User: The target is a DUF982 domain-containing protein from an unclassified Mesorhizobium, possibly just one domain of it: MSIMWWNGRVPVRGDRVGIIEMVGDVQKASQKLLGWNLGGPRWAQAVQACMEALEGRITPDEARDAFREAAAEQGMYLPNLAVSPQVTLQ

The starting design is a 67-residue minibinder: SGPLTAEEQAKLVGSLTRLFAYWRGNPATLRDILRQFQQIHGDPDFTARRRRRAKKMIDAVKAVLAQ

This is the structural model for those sequences.
């Protein structure tokens, strides 16, 4: 299977305290979503978005945006570590 | 922000089923997911509802791994 890379990385809390994961693709994002404590609309949207991206119906970047929202909803997103290709831009 | 409708819940269940099937070709990843659900299930710091849901996810992942 081909990895569906998106632009940039989404920093989230890892499986253990103090571990940070930089999520950069649809496949890793779907793995993280399945392992989280679920509930809530943003999580549901991200599951659907990742499936749509895997089916080729939306772009990986669209799935990234949905995943970021789910990570924030779950308290897993680390926005101070967020990096874009243009991280030095004001 | 309210609870999901019955239609939205059915779509979510379908998406979850496809995600587990997609990962069947990567059993190491499914075993890591299983371990995470097992940690939730065995941890009294989670609500009973979350622990029951974790149990359902454990069963679903094990069924996929048994194929």
């Amino acid at each position: 299977m081909s990895i569906m890379w998106w632009n940039g990385r989404v920093p989230v809390r890892g499986d253990r305290v103090g571990i940070i994961e930089m999520v950069g693709d649809v496949q890793k994002a779907s793995q993280k979503l399945l392992g989280w404590n679920l509930g809530g609309p943003r999580w549901a949207q991200a599951v659907q978005a990742c499936m749509e991206a895997l089916e080729g119906r939306i772009t990986p970047d669209e799935a990234r945006d949905a995943f970021r929202e789910a990570a924030a909803e779950q308290g897993m997103y680390l926005p101070n570590l967020a990096v874009s290709p243009q991280v030095t831009l004001q | 922000s309210g609870p999901l409708t019955a239609e939205e819940q059915a779509k979510l269940v379908g998406s979850l089923t496809r995600l587990f099937a997609y990962w069947r070709g990567n059993p190491a990843t499914l075993r890591d997911i299983l371990r995470q659900f097992q940690q939730i299930h065995g941890d009294p710091d989670f609500t009973a509802r979350r622990r029951r849901r974790a149990k359902k996810m454990i069963d679903a992942v094990k069924a996929v791994l048994a194929q």

How does it sit on the target?

Model: The prediction finds no reliable placement for it. Every structure and effect on binding here is computed, not measured.

User: What do the binder replacements Q36→K and R53→Y do?

Model: They are predicted to be harmless, but no help. K36 in helix 2 only grazes target G35, and Y53 in helix 3 grazes target W43. The starting design remains the template for further mutants.

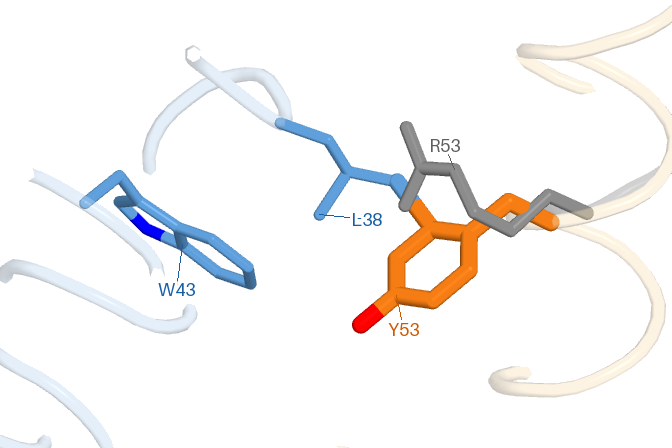
R53→Y near target L38 and W43, with the old binder overlaid on the new pose; old side chains are gray, new ones orange and target residues blue. In every panel, a dashed line is a polar contact in that particular model; the text goes by what most predictions agree on, which may be fewer bonds.

User: And E8→K with S15→G, in helix 1?

Model: This mutant comes out behind in the prediction and is dropped. Glycine may destabilize the helix, but with neither design reliably placed, contacts offer no explanation.

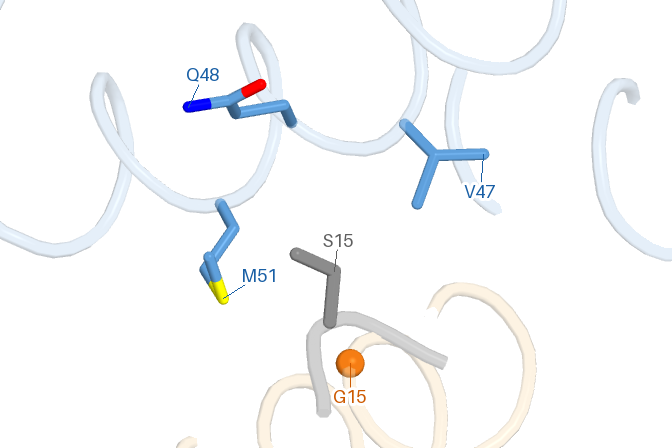
S15→G with target V47, Q48 and M51.

User: What about L4→D in the opening loop and L16→I in helix 1?

Model: The prediction is about level. The binder still has no settled position, so this says little about either site, and the template stays.

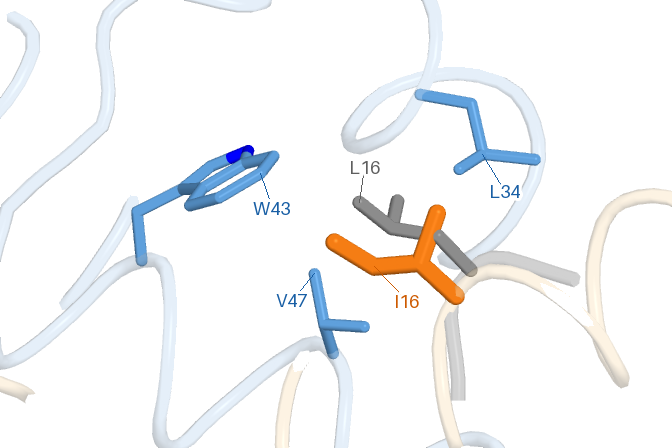
L16→I with target L34, W43 and V47.

User: How do W23→Y and T29→V fare?

Model: The mutant is predicted to bind more tightly and becomes the template. A defined pose now appears. Y23 in helix 1 hydrogen-bonds to the target's Q27 backbone, S30 and Q31, and both it and V29 in helix 2 rest against Q31. Tyrosine's ring and hydroxyl plausibly suit this polar patch, though the two replacements share the credit.

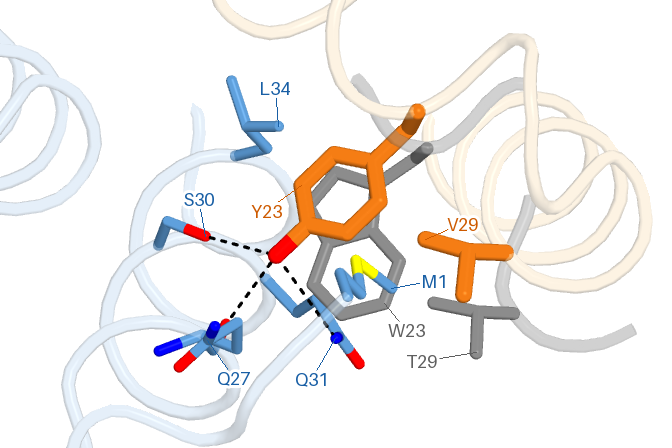
W23→Y and T29→V with target Q27, S30, Q31 and L34.

User: Suppose A6→D is combined with the reversal Y23→W?

Model: That is predicted to be harmful, so Y23 stays. Tryptophan lies against target Q27 and Q31 and still hydrogen-bonds to S30, but loses the bonds to Q31 and the Q27 backbone. Position 6 has no lasting contact either way, making the lost bonds the likelier cause.

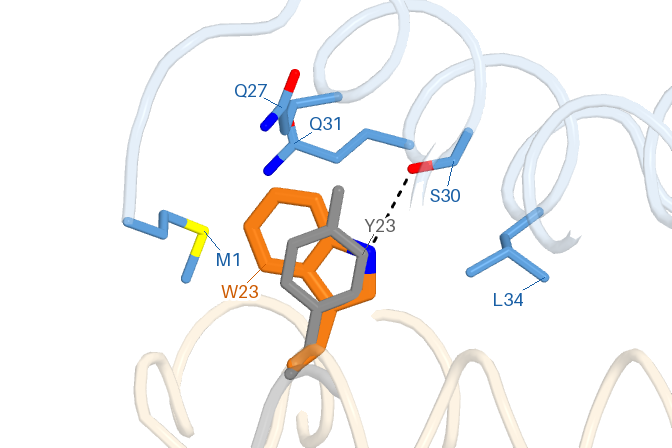
Y23→W with target Q27, S30 and Q31.

User: What happens with E8→Q and L12→W?

Model: Predicted binding is weaker, and the pair is discarded. In the template, E8 merely brushes target Q48, while L12 nestles against W43, A44 and V47. The mutant has no dependable pose, perhaps because tryptophan is too bulky for that hydrophobic spot.

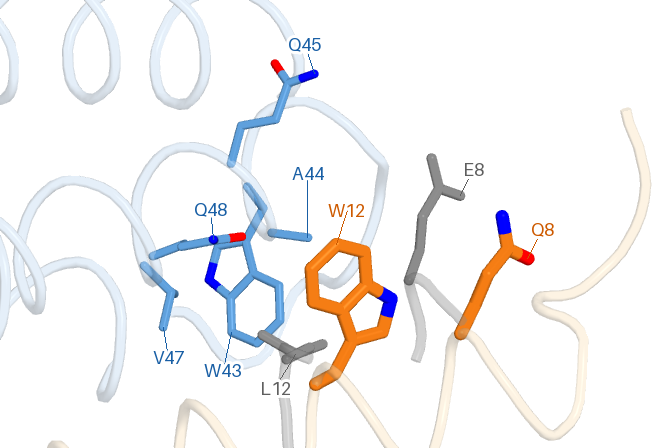
L12→W and E8→Q with target W43, A44, V47 and Q48.

User: And T17→A with M57→N?

Model: This mutant comes out ahead in the prediction and is the new template. In helix 3, M57 only skims target N37, whereas asparagine's amide hydrogen-bonds to it. Position 17 makes no consistent contact, though alanine may stabilize helix 1. Either could contribute.

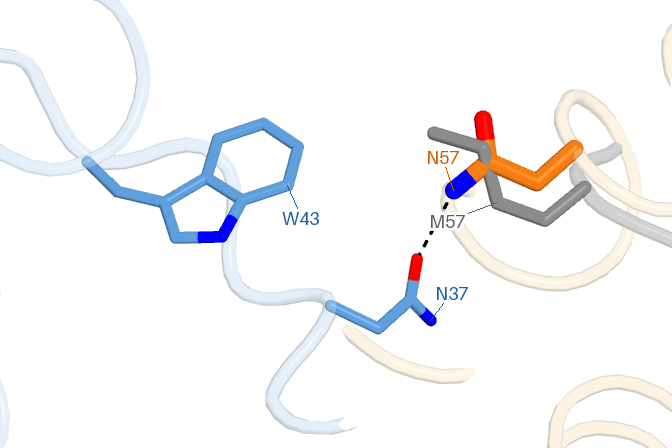
M57→N with target N37 and W43.

User: What if L19→F and Y23→F are made together?

Model: They are predicted to be very harmful and are not kept. The template's L19 fits against target S30, L34 and M51, and Y23 bonds to Q27, S30 and Q31. Phenylalanine may crowd the first site and lacks the hydroxyl for the second. The pose becomes unreliable, and the blame cannot be divided.

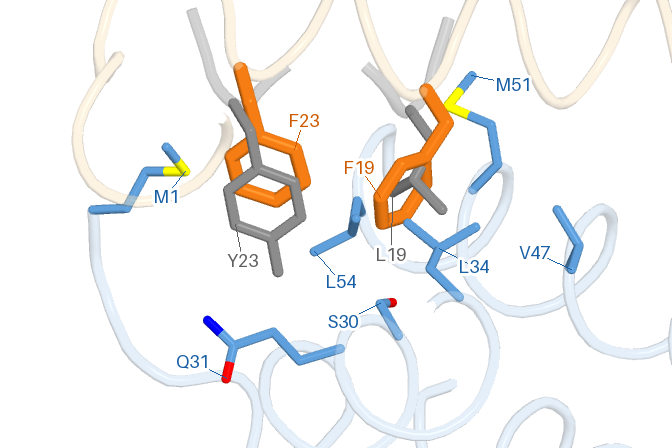
L19→F and Y23→F with target S30, Q31, L34 and M51.

User: How about the loop replacements L4→Y and N26→I?

Model: The mutant falls far behind in the prediction, so the template stands. L4 lies on target P41 and A44; tyrosine keeps A44 and trades P41 for a hydrogen bond to the G40 backbone. Position 26 hardly reaches target M1 either way. Binder F37 and R50 even gain contacts, with target G35 and N37 respectively, so the interface does not readily explain the drop.

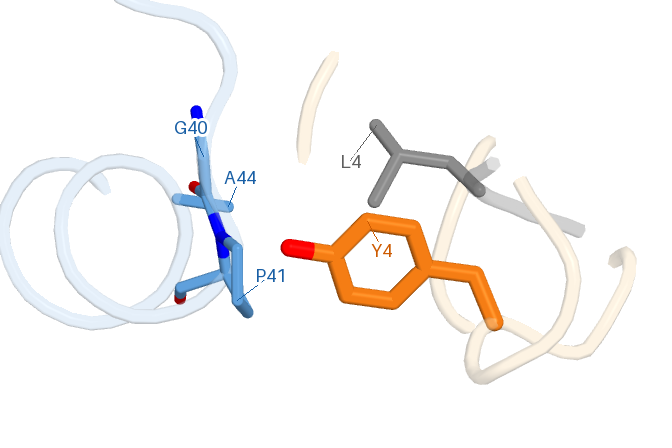
L4→Y with target G40, P41 and A44, the old binder overlaid on the new pose.

User: What do A21→E and R50→I do?

Model: This mutant is predicted to bind much more tightly and takes over as the template. In helix 3, R50 bonds to the target's W36 backbone and leans on L38, whereas I50 has no stable contact. Nor does position 21, before or after.

The pose shifts, however. Binder L4 gains target G40, S15 gains V47 and Y22 gains Q27, while binder L16 leaves W43, L19 leaves S30 and F20 leaves L34. Removing the arginine may let the binder settle differently, but that is an inference.

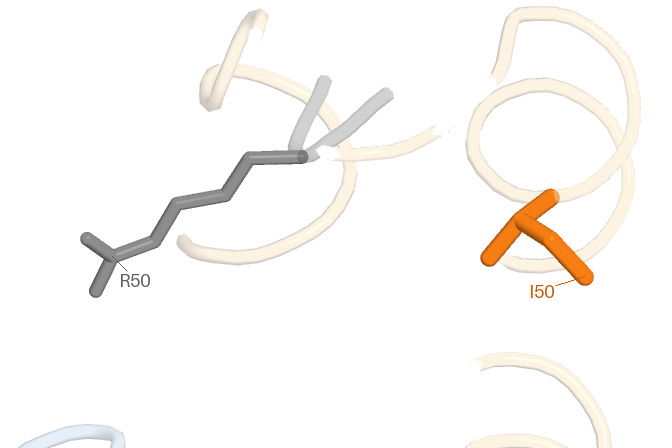
R50→I, with the old binder overlaid on the new pose and no target residue near enough to draw.

User: And R18→Q with I33→V?

Model: They are predicted to be harmless, and the template is unchanged. R18 in helix 1 forms a salt bridge with target E55 but sits near the like charge of R57. Glutamine hydrogen-bonds to E55 and keeps the packing on M51, so lost attraction and relieved repulsion may cancel. In helix 2, valine reaches target L34 as isoleucine does.

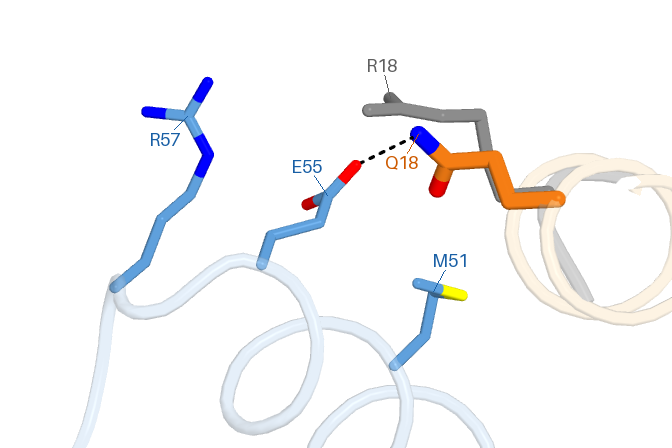
R18→Q with target M51, E55 and R57.

User: What about S15→T with E21→A?

Model: The mutant comes out level in the prediction and is not adopted. Threonine keeps serine's contacts with target V47 and Q48 and adds M51. Binder R18 gains packing on E55, but L4 loses G40 and L16 loses V47. Position 21 still has no regular partner, and its tolerated reversal hints that R50→I matters more in the earlier gain.

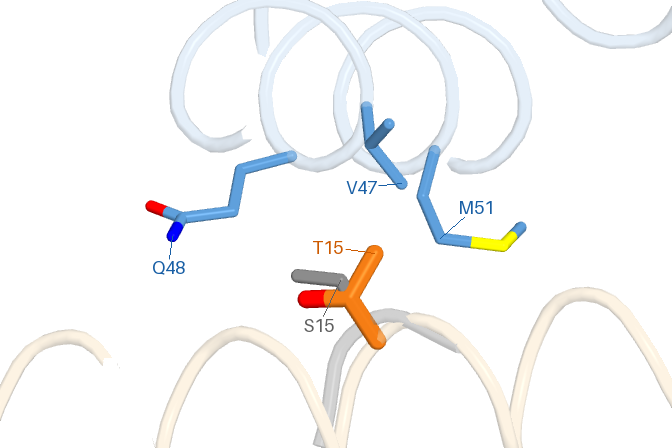
S15→T with target V47, Q48 and M51.

User: How do S1→Q and A17→V compare?

Model: Predicted binding is about the same, so the template holds. Serine at the binder's tip has no persistent contact, and glutamine just brushes target P41 and E73. Position 17 stays off the interface, although binder L16 slips from V47.

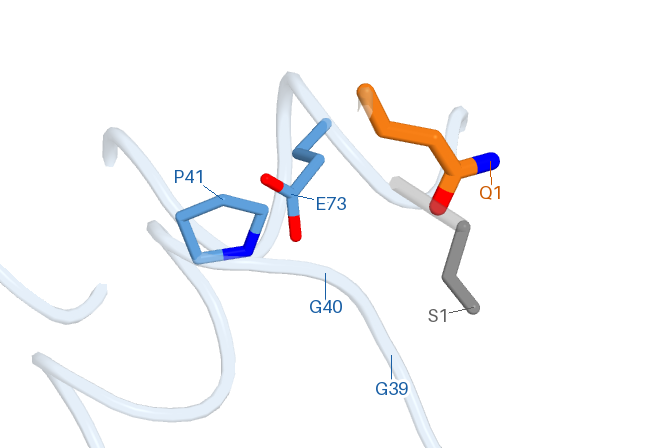
S1→Q with target G39, G40, P41 and E73, the old binder overlaid on the new pose.

User: And L19→V with D32→Y?

Model: The mutant is predicted to bind far more weakly and is set aside. In the template, L19 touches target L34 and M51, and D32 in helix 2 lies against L34 and G35. After the replacements no trustworthy pose remains. Valine may be too short, or tyrosine too large so close to the target's backbone.

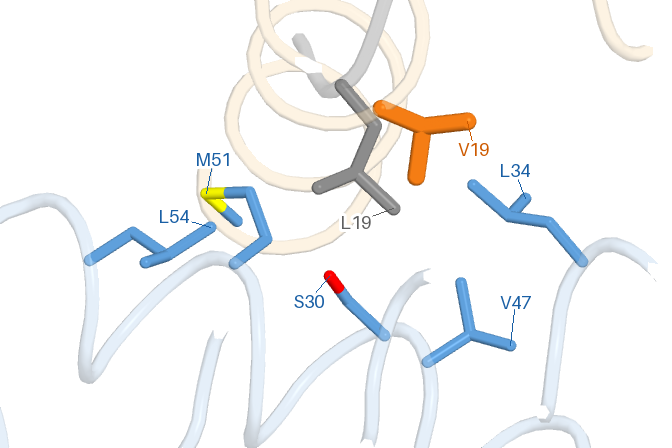
L19→V with target L34, V47 and M51, the mutant overlaid on the template's pose.

User: What comes of L12→I and Y22→Q?

Model: They are predicted to be harmful and are left out. Isoleucine keeps target W43 and A44 but misses V47. Y22 in helix 1 spans target M1, Q27 and L54 and hydrogen-bonds to Q27, while glutamine retains only L54. Binder L16 also loses V47, and Y23 loses L34. Thinner packing at both ends of the helix probably accounts for the decline.

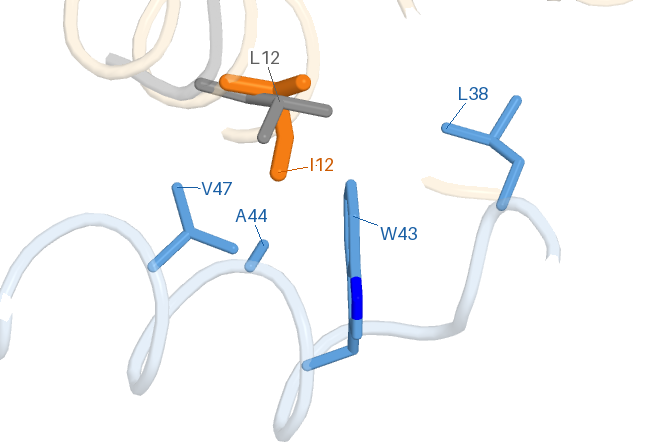
L12→I with target L38, W43, A44 and V47.

User: What about Q36→V and A60→E?

Model: The pair is predicted to be harmless, without displacing the template. Q36 hydrogen-bonds to the target backbone at L34 and W36 and touches W43. Valine cannot make those side-chain bonds but packs against N37 and W43, and a new bond from binder Q39 to N37 may compensate. Binder L4 loses G40, and position 60 remains without a partner.

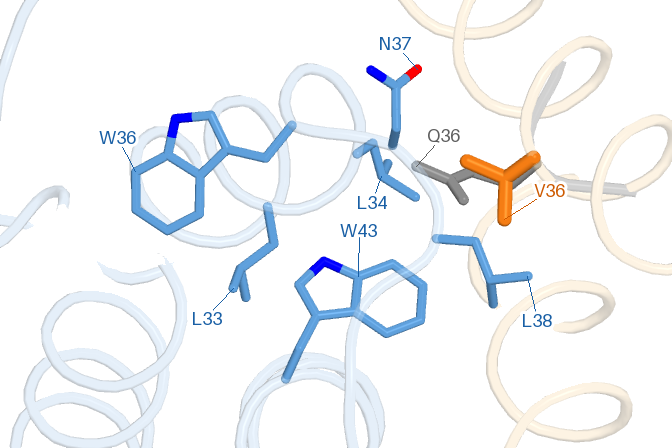
Q36→V with target L34, W36, N37 and W43.

User: And G2→L with D32→A?

Model: This mutant comes out far behind in the prediction and is rejected. G2 scarcely meets target P41, while leucine presses on G39 and G40. Alanine keeps D32's contact with L34 but loses G35. Binder L4 also loses G40, S15 loses V47, and R35 loses its bond to the W36 backbone. Leucine may displace the opening loop, or aspartate may help position R35.

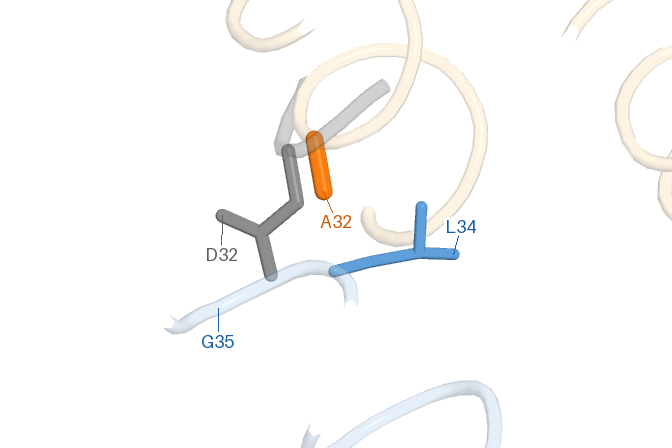
D32→A with target L34 and G35.

User: Which design is best overall?

Model: The template carrying T17→A, A21→E, W23→Y, T29→V, R50→I and M57→N. It comes out far ahead of the start in the prediction, with a confidently modelled interface: SGPLTAEEQAKLVGSLARLFEYYRGNPAVLRDILRQFQQIHGDPDFTARIRRRAKKNIDAVKAVLAQ

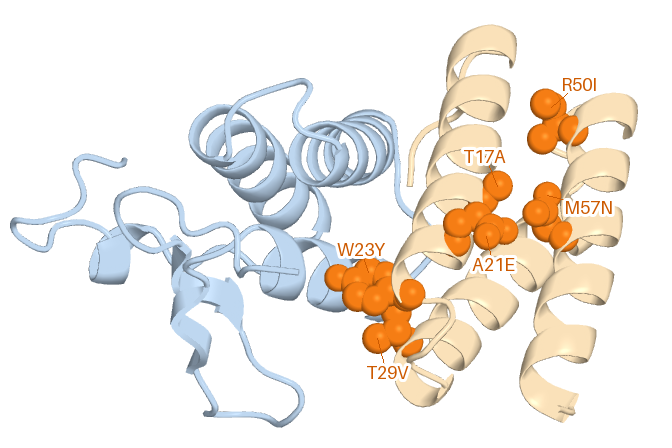
The final complex, with the target pale blue, the binder pale orange and side chains that differ from the start as orange spheres.

User: So what does this target want from a binder?

Model: The predictions favor a hydrophobic stripe along helix 1, with L12 on target W43, A44 and V47, L16 on V47, and L19 on L34 and M51. They favor tyrosines at binder positions 22 and 23, combining packing with hydrogen bonds around target Q27, S30 and Q31. Binder position 15 accepts serine or threonine, and 18 accepts arginine or glutamine facing target E55.

In helix 2, aliphatic residues at 29, 33 and 40 meet target Q31, L34 and L38, respectively, while R35, Q36 and Q39 bond to the target backbone between L34 and L38, though valine is tolerated at 36. Asparagine at 57 and isoleucine at 50 belong to favored pairs, despite lacking contacts in the final model.

The predictions argue against reshaping binder L12 or L19, replacing either tyrosine or D32, and adding bulk at positions 2 and 4. Since every replacement comes paired with another, each of these warnings about a single position remains an inference.